Nanobody design against a Pseudomonas CdiI immunity protein

The target is a CdiI immunity protein domain-containing protein from Pseudomonas.

Target sequence: MNLKECNDTLCDLLKRSGYEDEADEIQALVAIVLDPGSSDSQRNEAIKNLTMRCHPKWLGDFFIDGMTYPQWTDLITHFEKLLNRQKRP

Starting nanobody, numbered sequentially along the chain: EVQLLESGGGLVQPGGSLRLSCAASGRLSDFLLVAWFRQAPGKERELVSEIFSSGLIDYADSVKGRFTISRDNSKNTLYLQMNSLKPEDTAVYYCNAEPRDGYDDEDYWGQGTLVTVSS

A model of the two together, with the target as the first chain:
Amino acid sequence: MNLKECNDTLCDLLKRSGYEDEADEIQALVAIVLDPGSSDSQRNEAIKNLTMRCHPKWLGDFFIDGMTYPQWTDLITHFEKLLNRQKRP
Amino acid sequence: EVQLLESGGGLVQPGGSLRLSCAASGRLSDFLLVAWFRQAPGKERELVSEIFSSGLIDYADSVKGRFTISRDNSKNTLYLQMNSLKPEDTAVYYCNAEPRDGYDDEDYWGQGTLVTVSS
């Protein structure tokens, strides 16, 4: 699952579980990360904001329909690793 | 340090089946995920399927319904059952293990096993 695919999956799960505003925020930030027109500063700031959401006390505290807690946390961990691959020096 | 060794590749006719194996020198359950990738001549390496430590499974659209990923943690072995093989499945297949923690360059890769689907 690449970053776009992982984001689409995360956002769909969040929306179906009643977290539409949170999904929309994540989608907007990932769009900045994936946009070739974004500066390195814009991309790195968006990655920082997304990484803060991957914290166990934020995304990790959500109840997600159709997933066990370990499945949800594995998906978040993978998402965070994909974000780190997008960082620019 | 983990080593991954693929086996089971070979020459098969269209519509045939193969089962790939990946033996690990460490515990597969310690990784975030284990996966199969493939690289056809002149193409970039692509994800075929992955299985997370939690049991969450993902397939590339091109192999859904034809390929099955599985894992035997007692044998530290990852499998790929490939059915209804097509010429476009011809590639070198790689085993991959992604650690829970670490940097992008810390994934473990096998040496690959060649699958050729040809009449």

All structures and binding changes here are computed, not measured, and reflect how a prediction model rates each variant's interface.

The first candidate is S54I, in the binder's CDR2. S54 lies against target P70, Q71 and D74 and hydrogen-bonds to D74 through both backbone and side chain. Predicted binding is greatly weakened relative to the starting design, which remains the running best. The variant cannot be placed on the target with confidence. Isoleucine has no hydroxyl to offer D74, and its branched bulk probably crowds the site.

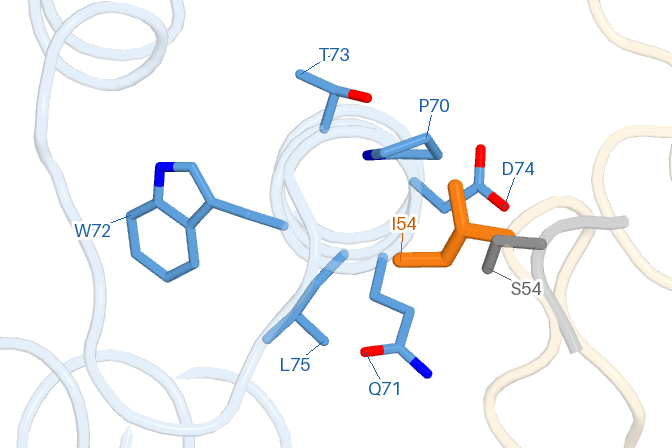
S54I laid onto the earlier design's pose near target P70, Q71 and D74, with the old side chain gray, the new one orange and target residues blue. Throughout, dashed lines are the polar contacts of just the one model drawn; only those that persist from model to model count as bonds in the text.

Next is D105L, at a CDR3 position with no consistent target contact. The modelled complex is likely no different in strength from the running best, and the substitution is set aside. L105 finds no regular partner either, which may explain the indifference. Nearby, binder Y103 gains contact and a hydrogen bond with target E80, to no evident benefit.

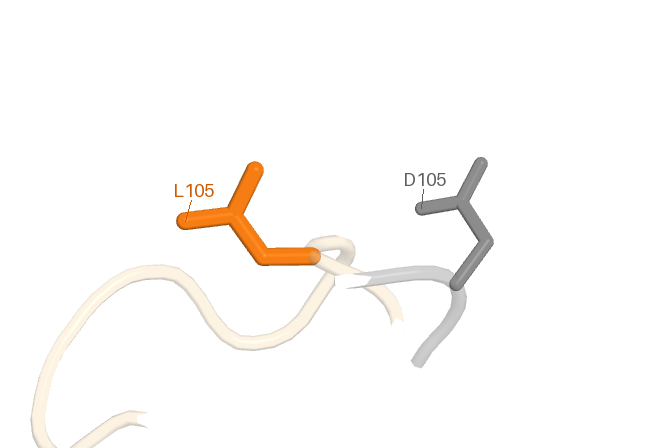
D105L, with the old binder laid onto the new pose and no target residue close enough to draw.

E50T changes a CDR2 glutamate that hydrogen-bonds to the backbone of target M1. Predicted binding is sharply diminished, and the running best stands. No reliable binding arrangement emerges. Threonine is probably too short to reach M1, though without a trustworthy structure the cause is uncertain.

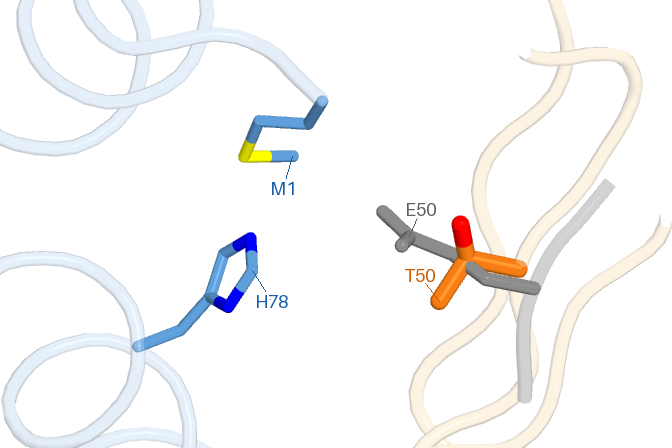
E50T with target M1 and H78.

D58F replaces a CDR2 aspartate that rests against target M1. Predicted binding is enhanced, and this candidate becomes the running best. F58 touches the same methionine. An aromatic ring likely suits that nonpolar side chain better than a carboxylate, which is costly to shield from water.

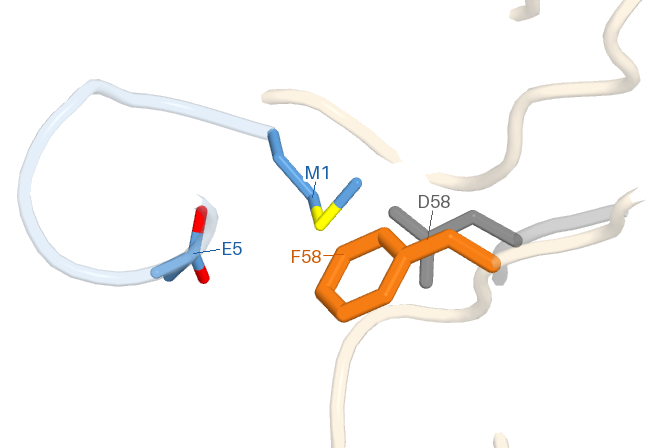
D58F with target M1 and E5.

D107A removes a CDR3 aspartate that forms a salt bridge with target R85. Placed in the running best, it shifts predicted binding favorably and is carried forward alongside D58F. A107 has no lasting contact with the target. Elsewhere, binder L32 gains contact with target K81, and binder E98 forms a salt bridge to K81 while losing its hydrogen bond to target H78. The gain may come from this rearrangement, but the contacts do not clearly explain it.

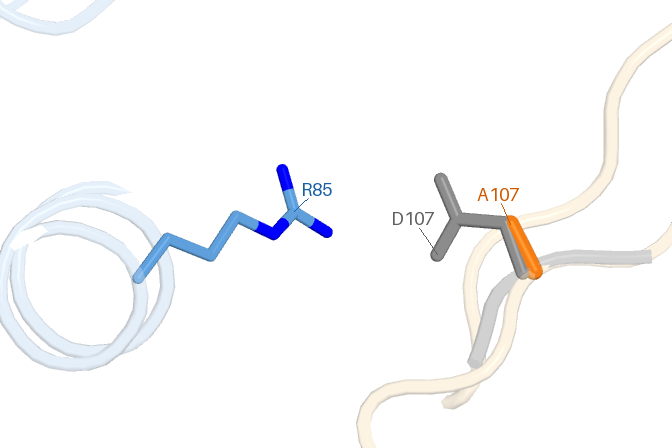
D107A with target R85.

G55D/G102V changes two binder glycines: G55 in CDR2 grazes target Q71, and G102 in CDR3 grazes target K81. The pair boosts predicted affinity, and both substitutions join the running best. D55 still only skims Q71, whereas V102 sits against target E80 and K81 and makes a backbone hydrogen bond to N84. Binder F58 also reaches target T9, and the backbone of binder D104 bonds to K81, while the L32 contact with K81 and the S54 packing against D74 drop away. Valine covering the aliphatic stems of E80 and K81 is a plausible source of the gain, but neither substitution is tested alone.

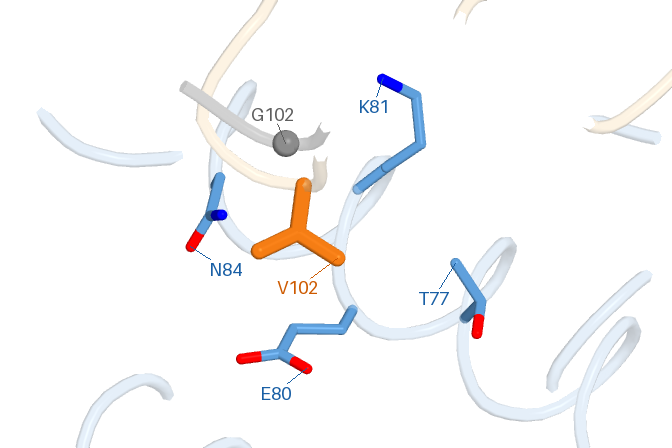
G102V with target T77, E80, K81 and N84.

D105L returns in this new background, where binder D105 still has no regular partner. Predicted binding is essentially unchanged relative to the running best, so D105 stays. This time the leucine lies against target N84 and R85, but binder E98 loses its packing and salt bridge with target K81. The gain and loss may cancel.

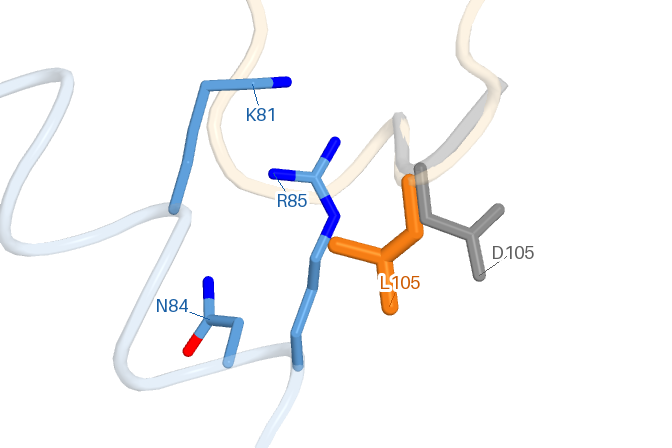
D105L with target K81, N84 and R85.

A107D restores the original aspartate in place of a CDR3 alanine that makes no consistent contact. The modelled complex is likely about as tight as with the running best, which keeps A107. The salt bridge to target R85 returns, while binder F58 loses target T9 and binder E98 loses its salt bridge to K81. Positions 107 and 98 may trade off against each other, and alanine's earlier advantage seems to be small or dependent on background.

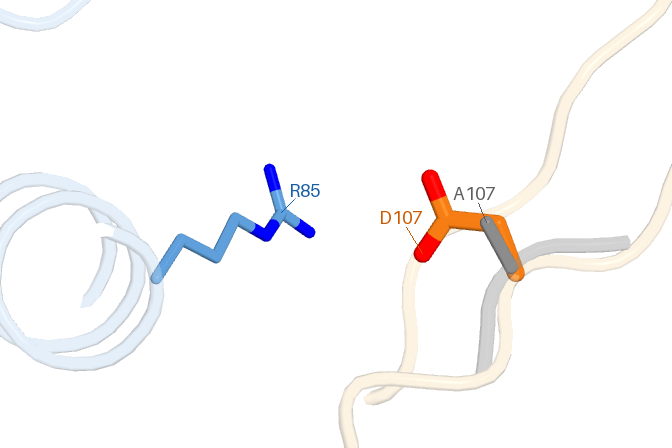
A107D with target R85.

L56G removes a CDR2 side chain that nestles against target M67 and Q71. Predicted binding is diminished, and the candidate is dropped. G56 loses M67 and only brushes Q71. The likely cost is the lost nonpolar cover over the methionine, perhaps along with a more flexible loop.

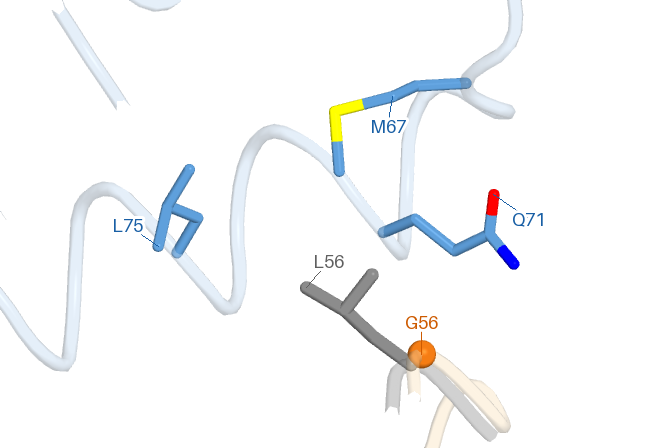
L56G with target M67, Q71 and L75.

L32S alters the CDR1 leucine that lies across target D74, T77 and H78. Predicted binding is strongly diminished, so L32 is retained. The serine makes only a glancing contact with target K81. CDR3 also loosens: R100 loses its salt bridge to target D74, and E98 and D101 lose packing and a backbone hydrogen bond, respectively, with K81. A new contact between binder L56 and target L75 does not compensate. The leucine probably both fills space against the helix and supports the neighboring loop.

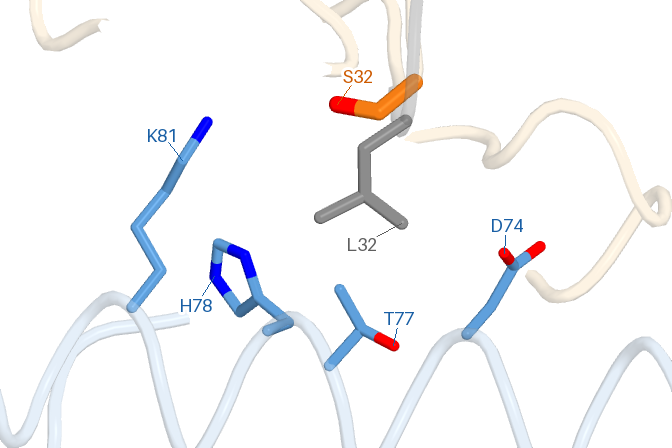
L32S with target D74, T77, H78 and K81.

Y103R changes a CDR3 tyrosine that lightly touches target N84. It leaves predicted binding about where it was and is not adopted. R103 forms no persistent contact, suggesting that this side chain lies mostly in solvent and contributes little as either ring or charge.

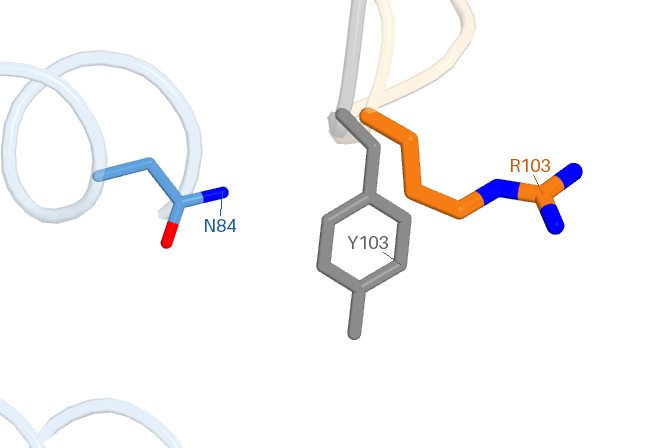
Y103R with target N84.

D55L/P99E combines a substitution at binder D55, which skims target Q71, with one at CDR3 P99, whose backbone hydrogen-bonds to target K81. The pair compromises predicted affinity, and neither is kept. Both contacts persist, so they do not explain the decline. Losing proline's rigidity or exposing a leucine could be responsible, and the two effects cannot be separated.

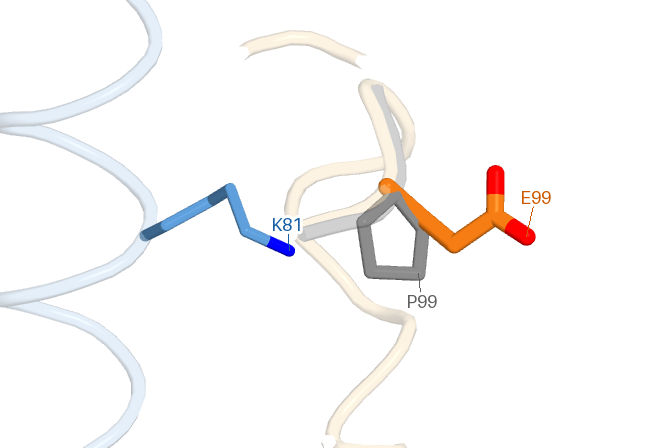
P99E with target K81.

F58Y adds a hydroxyl to the binder ring that touches target M1 and T9. Predicted binding is about unchanged relative to the running best, and F58 stays. Y58 keeps M1, loses T9 and hydrogen-bonds to target E5. The ring against the methionine, common to both residues, appears to be what matters.

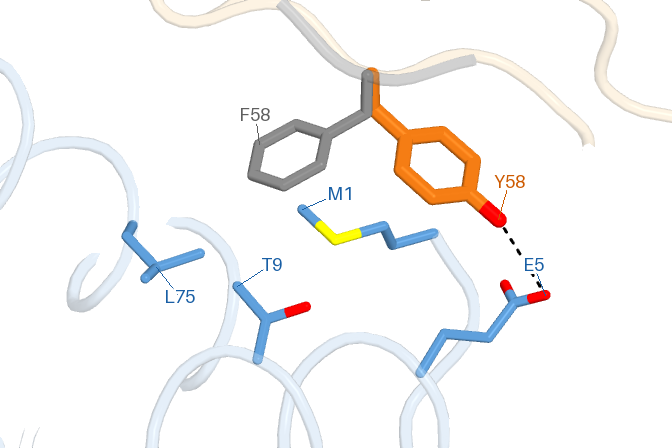
F58Y with target M1, E5, T9 and L75.

E98D shortens the CDR3 glutamate that lies along target K81 and forms salt bridges with K81 and R85. The modelled complex is likely no tighter or looser than with the running best, which retains E98. Aspartate gives up the packing but keeps both salt bridges, so charge seems more important here than length.

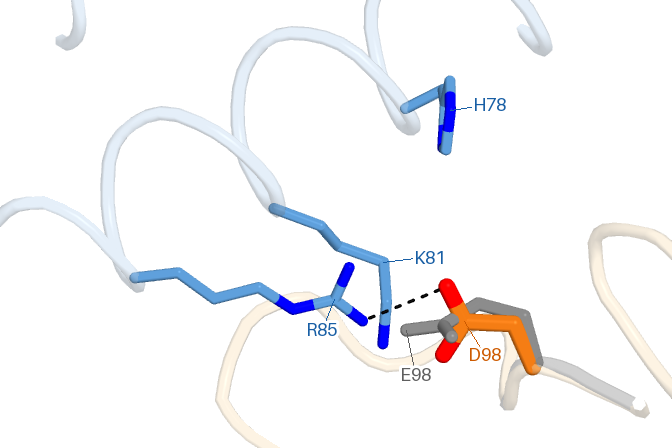
E98D with target H78, K81 and R85.

F52W enlarges the CDR2 ring seated among target M1, D74 and H78. Predicted binding is greatly diminished, and the running best is unchanged. W52 keeps D74 and H78 and reaches target L75, but it loses M1, and binder F58 loses target T9. The larger indole probably fits poorly and disturbs the contacts with the target's N-terminal end.

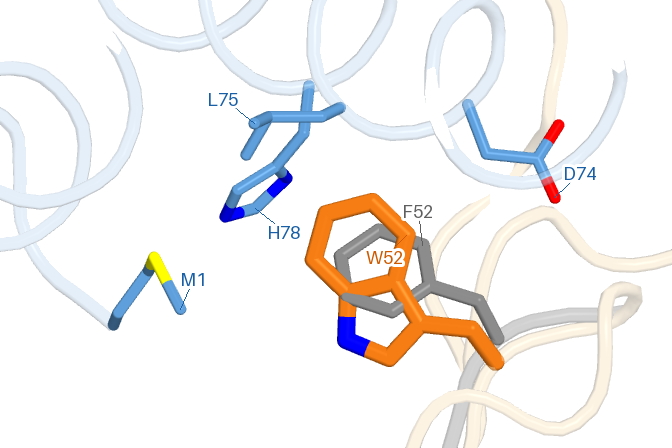
F52W with target M1, D74, L75 and H78.

S54M/D55S changes adjacent CDR2 residues. S54 touches target P70 and Q71 and hydrogen-bonds twice to D74, while D55 grazes Q71. Predicted binding is diminished, and the pair is discarded. M54 lies against all three target residues and makes backbone hydrogen bonds to Q71 and D74, but the side-chain bond to D74 is gone. S55 remains marginal. The missing hydroxyl at position 54 would fit the S54I result too, although D55S may contribute.

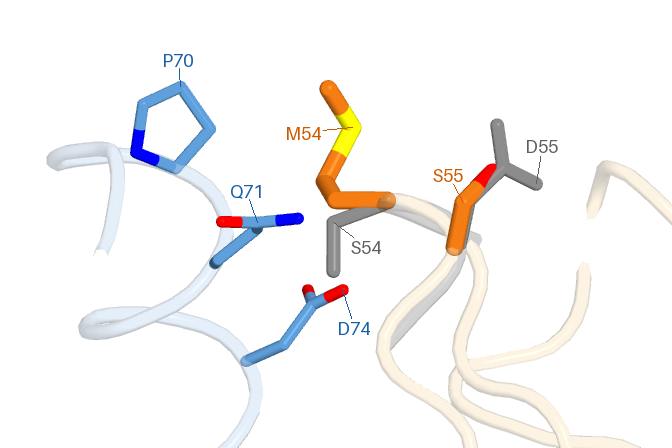
S54M/D55S with target P70, Q71 and D74.

L32Q/E98Q puts glutamine in place of binder L32, which covers target D74, T77 and H78, and binder E98, which pairs with target K81 and R85. Placed in the running best, the pair shifts predicted binding very unfavorably and is not kept. Q32 touches H78 and hydrogen-bonds to K81 and the D74 backbone, while Q98 has only a hydrogen bond to R85. Binder S53 and R100 lose their bonds to D74, and binder D101 loses its bond to K81. The new hydrogen bonds apparently cannot replace nonpolar packing and salt bridges. The damage resembles that from L32S, but it cannot be assigned to either substitution alone.

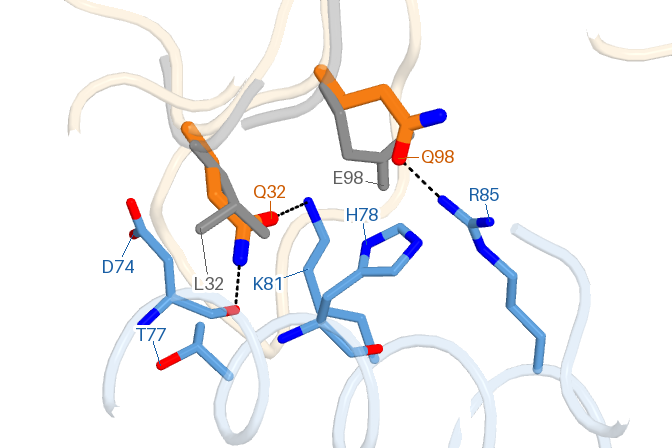
L32Q/E98Q with target D74, T77, H78, K81 and R85.

The best design overall carries G55D/D58F/G102V/D107A. It is predicted to bind far better than the starting nanobody, and its interface is modelled with confidence.

Final sequence: EVQLLESGGGLVQPGGSLRLSCAASGRLSDFLLVAWFRQAPGKERELVSEIFSSDLIFYADSVKGRFTISRDNSKNTLYLQMNSLKPEDTAVYYCNAEPRDVYDDEAYWGQGTLVTVSS

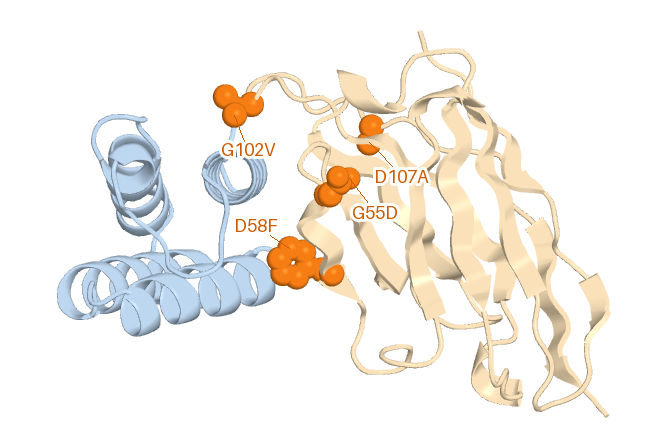
The final complex, with the target pale blue, the binder pale orange and side chains that differ from the start as orange spheres.

The predictions favor a binder that combines close nonpolar packing along the target helix around D74 and H78 with polar partners for its charges. On the binder, that means leucine at 32 and phenylalanine at 52, with L33 also touching H78. Target D74 is held by binder S53, S54 and R100, and a small hydroxyl-bearing residue is preferred at 54. Target K81 and R85 are well served by either acidic residue at binder position 98, with CDR3 backbone bonds to K81 alongside. Valine at 102 covers target E80 and K81, although its benefit is seen only together with G55D.

Around the target's methionines, the predictions favor glutamate at binder position 50 for the M1 backbone, phenylalanine or tyrosine at 58 for the M1 side chain, and leucine at 56 for M67. Binder positions 103, 105 and 107 tolerate the alternatives tried, and extra contacts there bring no clear predicted gain. The changes to avoid are a polar residue at 32, a bulky nonpolar one at 54, tryptophan at 52, threonine at 50, glycine at 56 and the D55L/P99E pair.